# Substitutions in a minibinder against a Paraburkholderia DUF1488 protein

The target was a DUF1488 domain-containing protein from Paraburkholderia, of which the sequence used may represent a single domain. Its binding site spanned helices and loops and was rich in charged residues.

Target sequence: MEKPEFEPQILASRQGVSFRLVRGQTLVECVITTAALEAHFWLEDRADDLRILRTFRDGYSRIRAIAERKLLAHLGARVELTPDDFGRH

Starting binder sequence: SVREEIRYYRRIFKRHYRRLKRLYRRAKRLGASERLLRNIRKHLRDFRELDRYYKENGDDPDALEWLKDDVRGFEHKIEELEAIFERELRAMQ

The two are predicted to dock like this:
Amino acid sequence: MEKPEFEPQILASRQGVSFRLVRGQTLVECVITTAALEAHFWLEDRADDLRILRTFRDGYSRIRAIAERKLLAHLGARVELTPDDFGRH
Amino acid sequence: SVREEIRYYRRIFKRHYRRLKRLYRRAKRLGASERLLRNIRKHLRDFRELDRYYKENGDDPDALEWLKDDVRGFEHKIEELEAIFERELRAMQ
């Protein structure tokens, strides 16, 4: 099971989890919304912080894979993952 | 083959669904909190949507990899819900 290289953090807004990816020698700031965790990673409604972070860690390898795919499609400083990014179509 | 593997993991996925249904019925009968019951109902719905998707995509290699993750994630969730229920039962005694 892959582990995040940097500690993930819940956003102050509590609407997502921030994490970092390494791209070459550059850090890329990433966020996955709680809506995406609810829709695709079995997070329950009104989950507390520990539940949110555990859900993120349990799904990290898939979250990272999607974030890296999205980063390749966009030359950019930041990646935001929403429910639509995890479509199974 | 990918089709055979998807069929295998869908069987495990359905077994988890039946486990969660049993938890729901027992939790409701024994007076578990509405928060726990609502969480269980959400994940029963999540299963039904996903199972339909995997039925419709029964030979897709990408679907197989997603299905493996969902089987593991669903089992993990059920174990957490069972632990929550056991805690609620102890508090009632």

On the target, a loop carried Trp42, Glu44, Asp45 and Arg46, while helical segments presented Arg51, Arg54, Asp58 and Arg62. The 93-residue minibinder faced this surface mainly with its second and third helices. All structures and outcomes described here were predicted by computation, and none was measured. Each mutant was made from and compared with the baseline, meaning the best design up to that point.

## 1. F13L

Mutant F13L showed greatly diminished predicted binding. Phe13, in binder helix 1, had rested against target Trp42, and with leucine there the binder could not be placed reliably. The smaller aliphatic side chain may have been a poor replacement for an aromatic ring beside the indole.

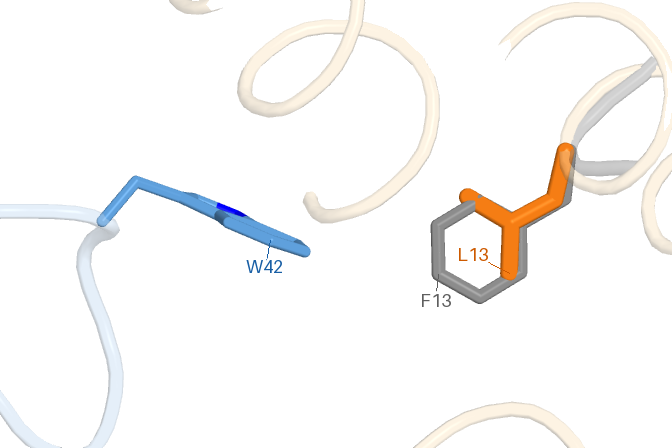
F13L laid onto the baseline pose beside target Trp42, with the old side chain in gray, the new one in orange and the target in blue. Each close-up shows one of several predicted models, with close polar atoms joined by dashes; the text counts only contacts that most of the models share.

## 2. F13L, N39L and D46F

Together, F13L, N39L and D46F left a weaker predicted binder. Binder Leu13 made no stable contact, and Leu39 only grazed target Glu44 and Asp45, whereas Asn39 had packed against Glu44. In helix 2, Phe46 reached target His40 and Phe41 as well as Trp42, and the pose shifted. The decline was smaller than with F13L alone, suggesting partial compensation by one or both added substitutions.

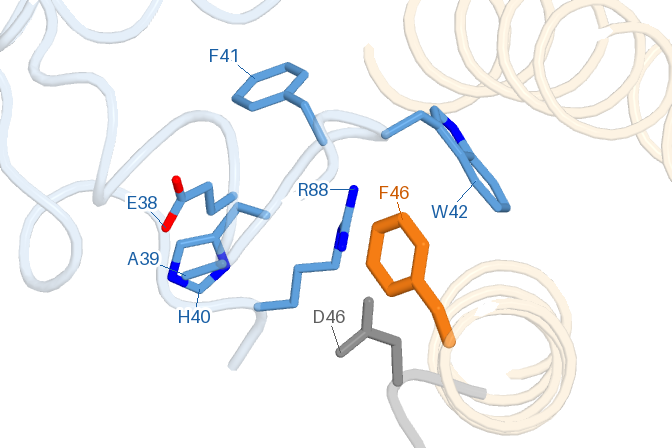
D46F with target Glu38, Ala39, His40, Phe41, Trp42 and Arg88.

## 3. R35E

The predicted effect of R35E was that binding became neither stronger nor weaker. Arg35, in binder helix 2, had hydrogen-bonded to the backbone of target Arg46, while the glutamate found no lasting partner. That bond therefore appeared dispensable. The starting design remained the baseline.

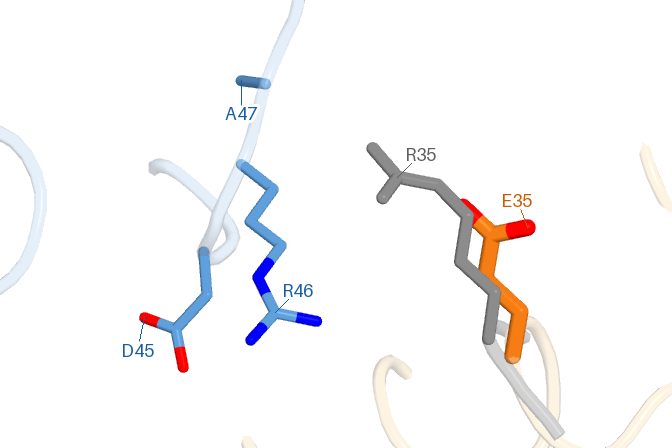
R35E beside target Asp45, Arg46 and Ala47.

## 4. D70V, K77R and E80Y

In the mutant carrying D70V, K77R and E80Y, predicted binding was sharply diminished. All three sat in binder helix 3. Asp70 had hydrogen-bonded to target Trp42 and formed salt bridges with target Arg62 and Arg88. Binder Lys77 had paired with target Glu44, and binder Glu80 with target Arg51 and Arg54. No reliable complex emerged. Removing two carboxylates from opposite an arginine-rich surface was a plausible cause, although the substitutions were not separated.

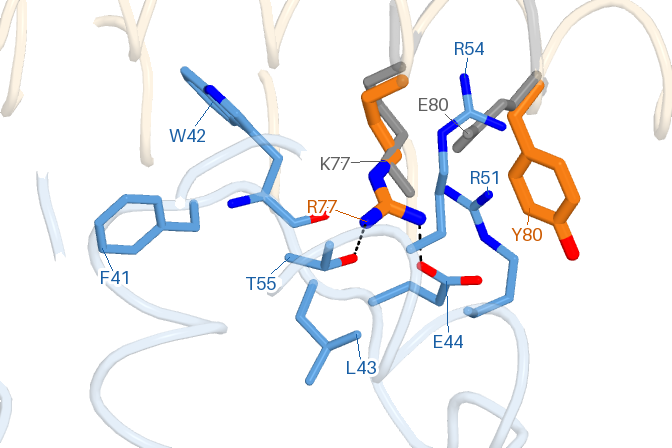
K77R and E80Y near target Trp42, Glu44, Arg51 and Arg54.

## 5. F13R, F47W and E80G

F13R, F47W and E80G yielded a much weaker binder in the model, with no dependable pose. Binder position 13 exchanged its ring against target Trp42 for a charged chain, and Gly80 could not replace the salt bridges to target Arg51 and Arg54. Phe47, in binder helix 2, had only brushed Trp42. Any of the three changes could have contributed.

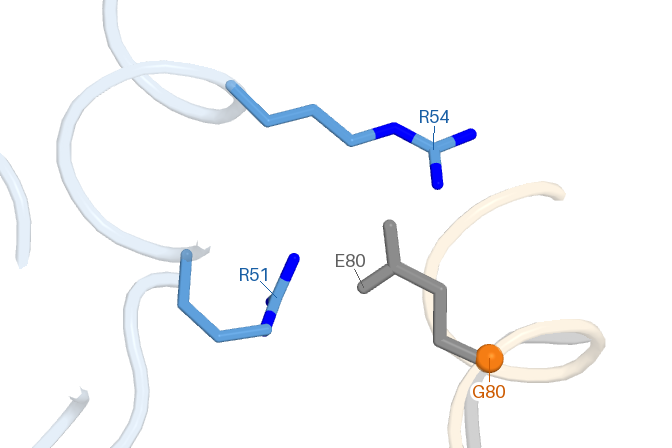
E80G laid onto the baseline pose, with target Arg51 and Arg54.

## 6. E80R

With E80R alone, binding was expected to become far weaker. The binder's placement was uncertain, but the former contacts suggested a reason: a glutamate paired with target Arg51 and Arg54 had become a positive residue likely to repel both.

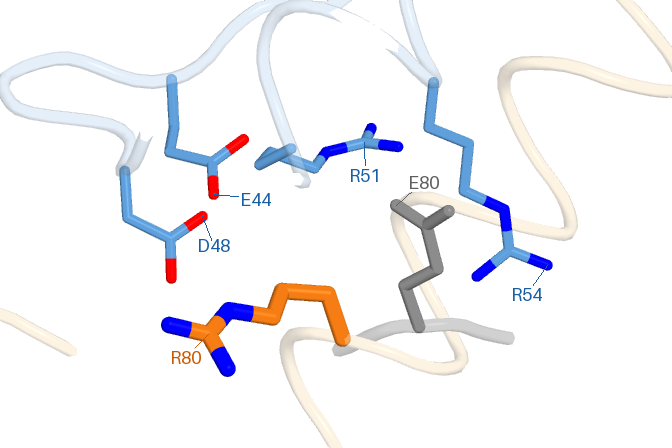
E80R among target Glu44, Asp48, Arg51 and Arg54.

## 7. R35E, Y53F and F74Y

The mutant combining R35E, Y53F and F74Y had diminished predicted binding and lacked a well-defined pose. Tyr53, in binder helix 2, had hydrogen-bonded to the backbone of target Arg88, and Phe74, in helix 3, had lain against target Trp42. Since R35E alone was neutral, the cost more probably came from removing the hydroxyl at position 53, adding one at position 74, or both.

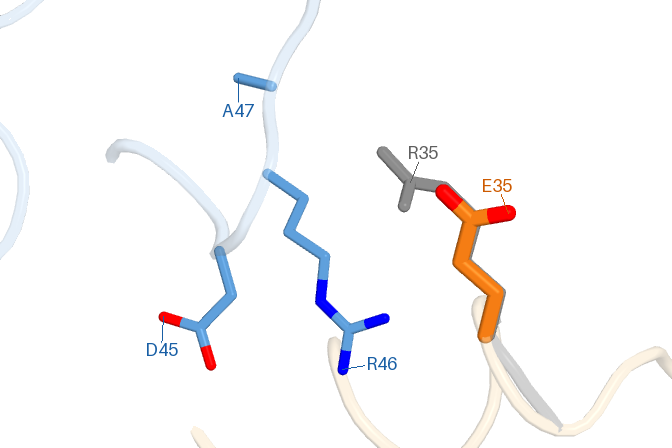
R35E laid onto the baseline pose, with target Asp45, Arg46 and Ala47.

## 8. K42G, H43N and D46E

K42G, H43N and D46E left the design a far weaker predicted binder. In binder helix 2, Lys42 had hydrogen-bonded to the backbone of target Glu38 and Leu43, while His43 and Asp46 both touched target Trp42. The mutant could not be positioned with confidence. Altering this whole patch probably loosened its hold on the target loop, and glycine may also have destabilized the helix.

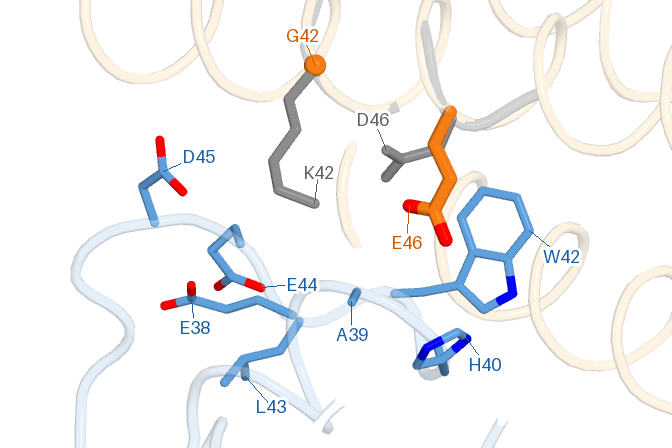
K42G and D46E laid onto the baseline pose, near target Glu38, His40, Trp42, Leu43 and Asp45.

## 9. K42W and F47W

The computed effect of K42W with F47W was much weaker binding, without a trustworthy pose. Tryptophan at binder position 42 lacked the flexible, amine-tipped chain suited to reaching the backbone of target Glu38 and Leu43. Added bulk at binder position 47, on the fringe of target Trp42, was another possible cause.

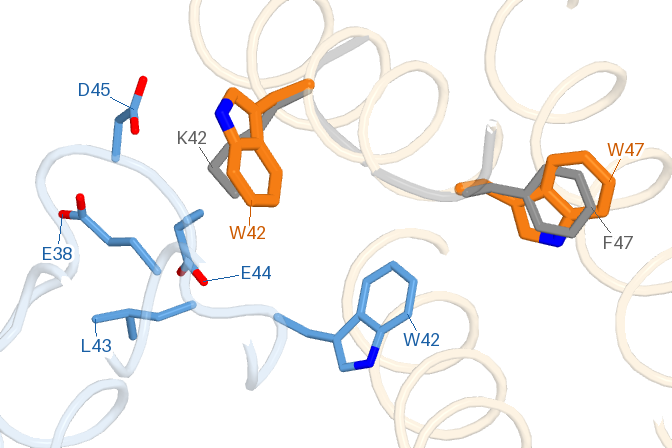
K42W and F47W laid onto the baseline pose, with target Glu38, Trp42, Leu43, Glu44 and Asp45.

## 10. D62E

Mutant D62E showed enhanced predicted binding and became the baseline. Asp62, in binder helix 3, had made no persistent contact, whereas Glu62 formed a salt bridge with target Arg69. One extra methylene group apparently brought the same charge within reach of a partner.

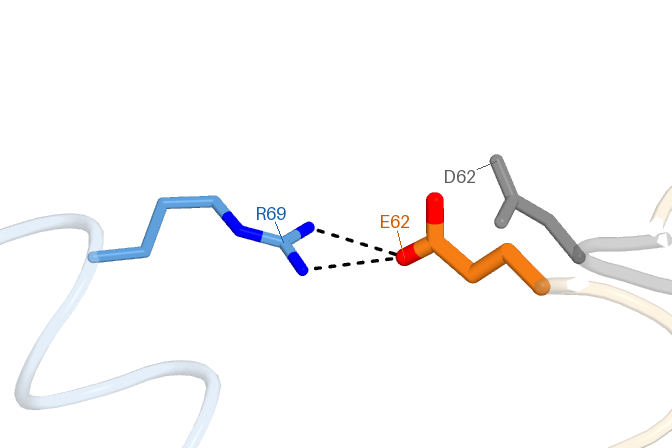
D62E beside target Arg69.

## 11. H43I and Y54V

H43I and Y54V, both in helix 2, produced a much weaker modelled binder. Ile43 still lay against target Trp42, but Val54 lost the tyrosine's hydrogen bond to target Arg88. Elsewhere, binder Glu62 and Asp69 lost their salt bridges with target Arg69 and Arg62, respectively. Two β-branched residues, which tend to suit helices poorly, may have disturbed the wider interface.

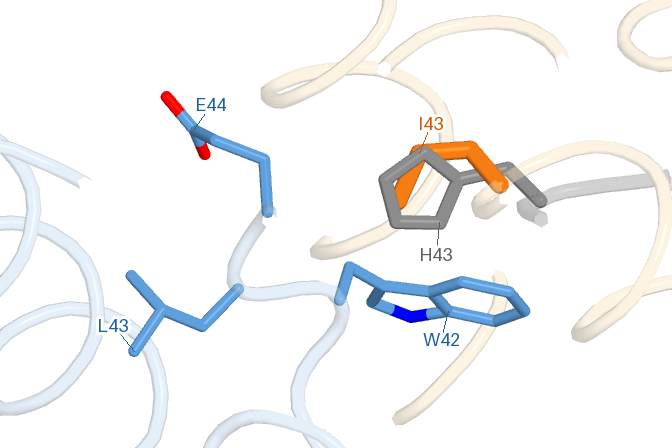
H43I with target Trp42, Leu43 and Glu44.

## 12. Y53E

Y53E was predicted to weaken binding. Binder Tyr53 had packed against target Arg88, and glutamate made no stable contact despite its complementary charge. Hydrogen bonds from binder Tyr54 to target Arg88 and from binder Asp70 to target Trp42 also disappeared. The ring's broad surface seemed more useful here than a negative charge.

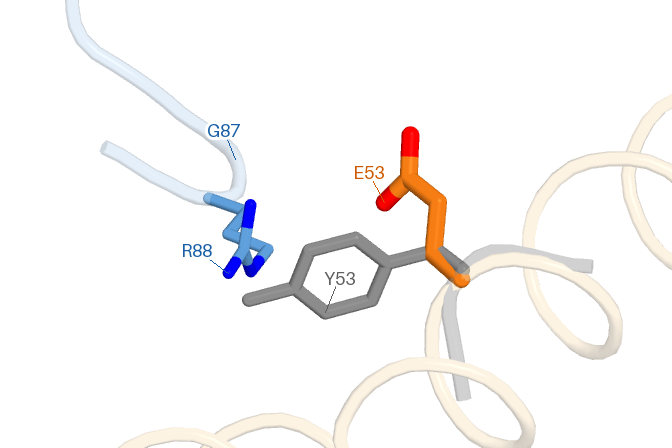
Y53E near target Gly87 and Arg88.

## 13. D46L and K77R

In the mutant with D46L and K77R, predicted binding was enhanced, and both substitutions joined D62E in the baseline. Binder Leu46 packed against target His40, Phe41 and Trp42, where aspartate had met only Trp42. Binder Arg77 kept the salt bridge to target Glu44 but lost the hydrogen bond to the Trp42 backbone. A nonpolar side chain facing the aromatic patch offered the readier explanation, although neither substitution was tested alone.

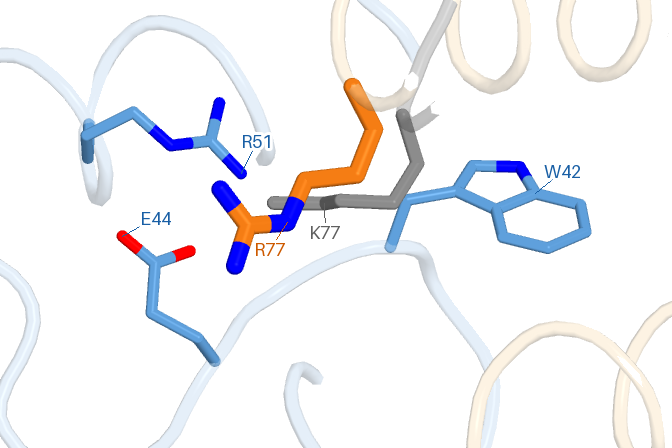
K77R with target Trp42, Glu44 and Arg51.

## 14. D69H

D69H left a weaker predicted binder. Asp69, in binder helix 3, had only skimmed target Asp58 and Ser61. Histidine hydrogen-bonded to the backbone of target His40 and packed against target Phe41 and Arg62, but binder Leu46 lost its own contacts with His40 and Phe41. The new interactions may thus have displaced more useful ones.

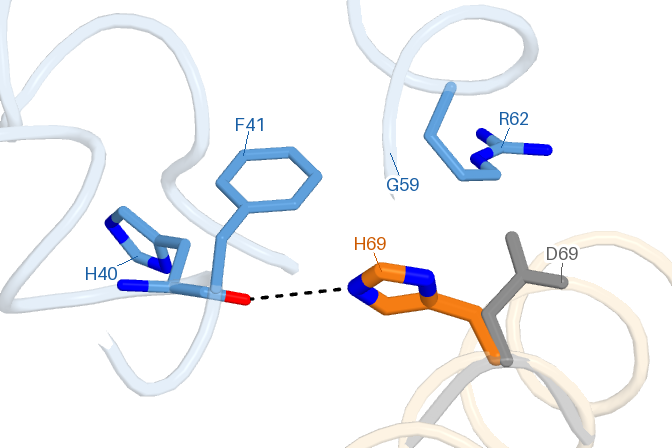
D69H with the previous binder laid onto the new pose, showing target His40, Phe41, Gly59 and Arg62.

## 15. L46M and F74H

The expected effect of L46M with F74H was far weaker binding, and no convincing pose was obtained. Binder Leu46 and Phe74 had both packed against target Trp42. A more flexible methionine and a smaller, more polar histidine may have enclosed the indole less well, though their separate effects were unknown.

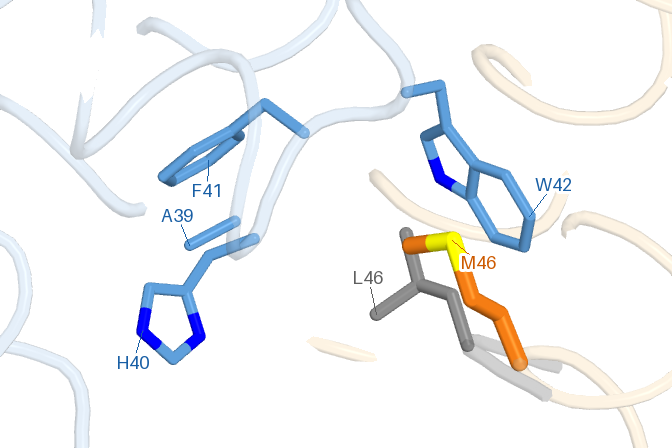
L46M beside target Ala39, His40, Phe41 and Trp42.

## 16. R35E, E49H and R77G

The mutant bearing R35E, E49H and R77G showed greatly enhanced predicted binding, and all three were carried forward. Binder position 35 exchanged a salt bridge with target Asp45 for one with target Arg46, and Asp45 gained a salt bridge with binder Lys42 and contacts with binder Asn39. In binder helix 2, Glu49 had only grazed target Arg88, and His49 had no consistent partner.

Binder Gly77 gave up the salt bridge to target Glu44 and most contact with Trp42, but removed a positive charge near target Arg51. Better overall charge matching was a possible explanation. Because R35E had been neutral in the starting design, any benefit from it presumably depended on the other changes.

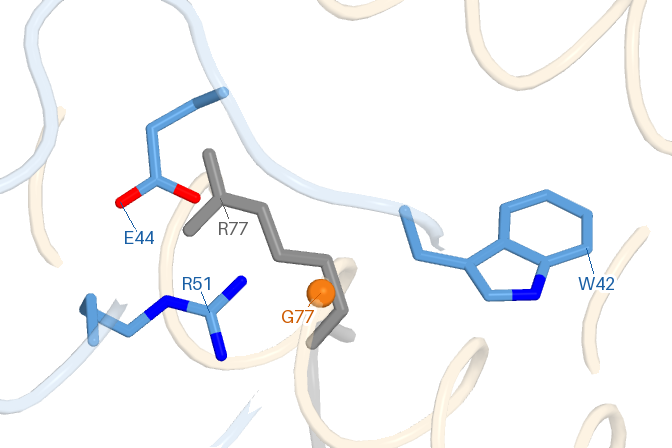
R77G near target Trp42, Glu44 and Arg51.

## 17. H43W

H43W left an about equally good predicted binder and was not retained. Binder His43 had packed against target Trp42 and hydrogen-bonded to its backbone. Tryptophan spread across target Trp42, Leu43 and Glu44 without that bond, and binder Lys42 lost its bond to the Leu43 backbone. Broader packing appeared to offset the lost polar contacts.

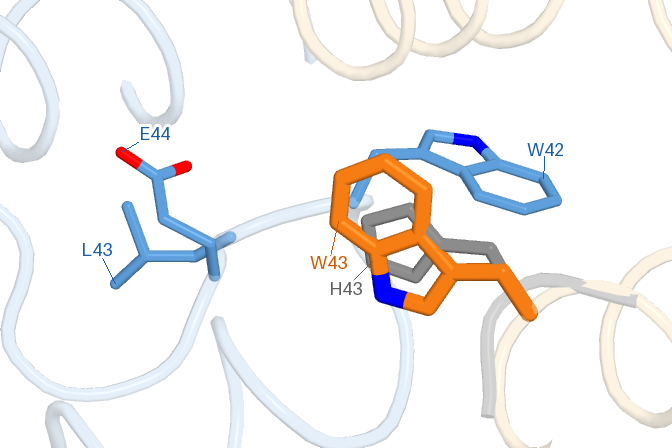
H43W with target Trp42, Leu43 and Glu44.

## Final design and target preferences

Mutant 16 was the best design overall, with far better predicted binding than the start. Relative to the starting sequence, it carried R35E, D46L, E49H, D62E and K77G, and its interface was modelled with confidence.

Final binder sequence: SVREEIRYYRRIFKRHYRRLKRLYRRAKRLGASEELLRNIRKHLRLFRHLDRYYKENGDDPEALEWLKDDVRGFEHGIEELEAIFERELRAMQ

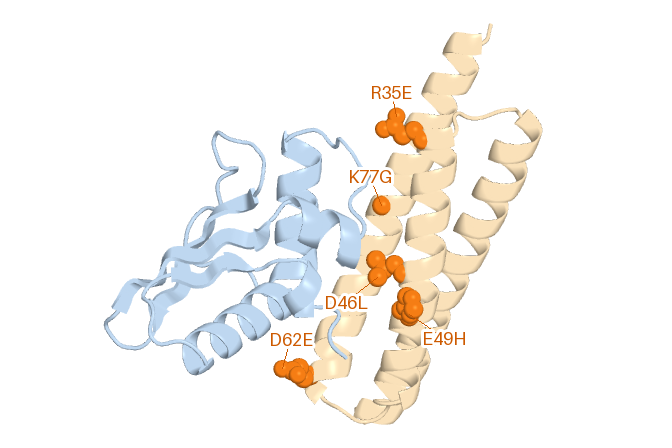
The final complex, with the target in pale blue, the binder in pale orange and side chains that differ from the start as orange spheres.

The predictions favored a largely nonpolar enclosure for target Trp42, formed by binder Phe13, His43, Leu46, Leu50 and Phe74, with Asp70 supplying a hydrogen bond. Phenylalanine was preferred over leucine at position 13, and position 43 accepted histidine or tryptophan. Support for Leu46, Asp70 and Phe74 came from combined substitutions, and Leu50 was never varied.

Around this core, the predictions favored acidic binder residues facing target arginines: Glu35 at Arg46, Glu62 at Arg69, Asp70 at Arg62 and Glu80 near Arg51. Binder Lys42 held the target loop, and binder Arg72 and His76 engaged target Asp58. Position 77 did not need a positive side chain in the final context.

The single binder substitutions that the predictions disfavored were charge reversal at position 80, leucine at 13, glutamate at 53 and histidine at 69. Combinations replacing Lys42, Asp70 or Phe74 also fared poorly. Added contacts did not by themselves ensure stronger predicted binding, particularly when neighboring contacts were lost in exchange.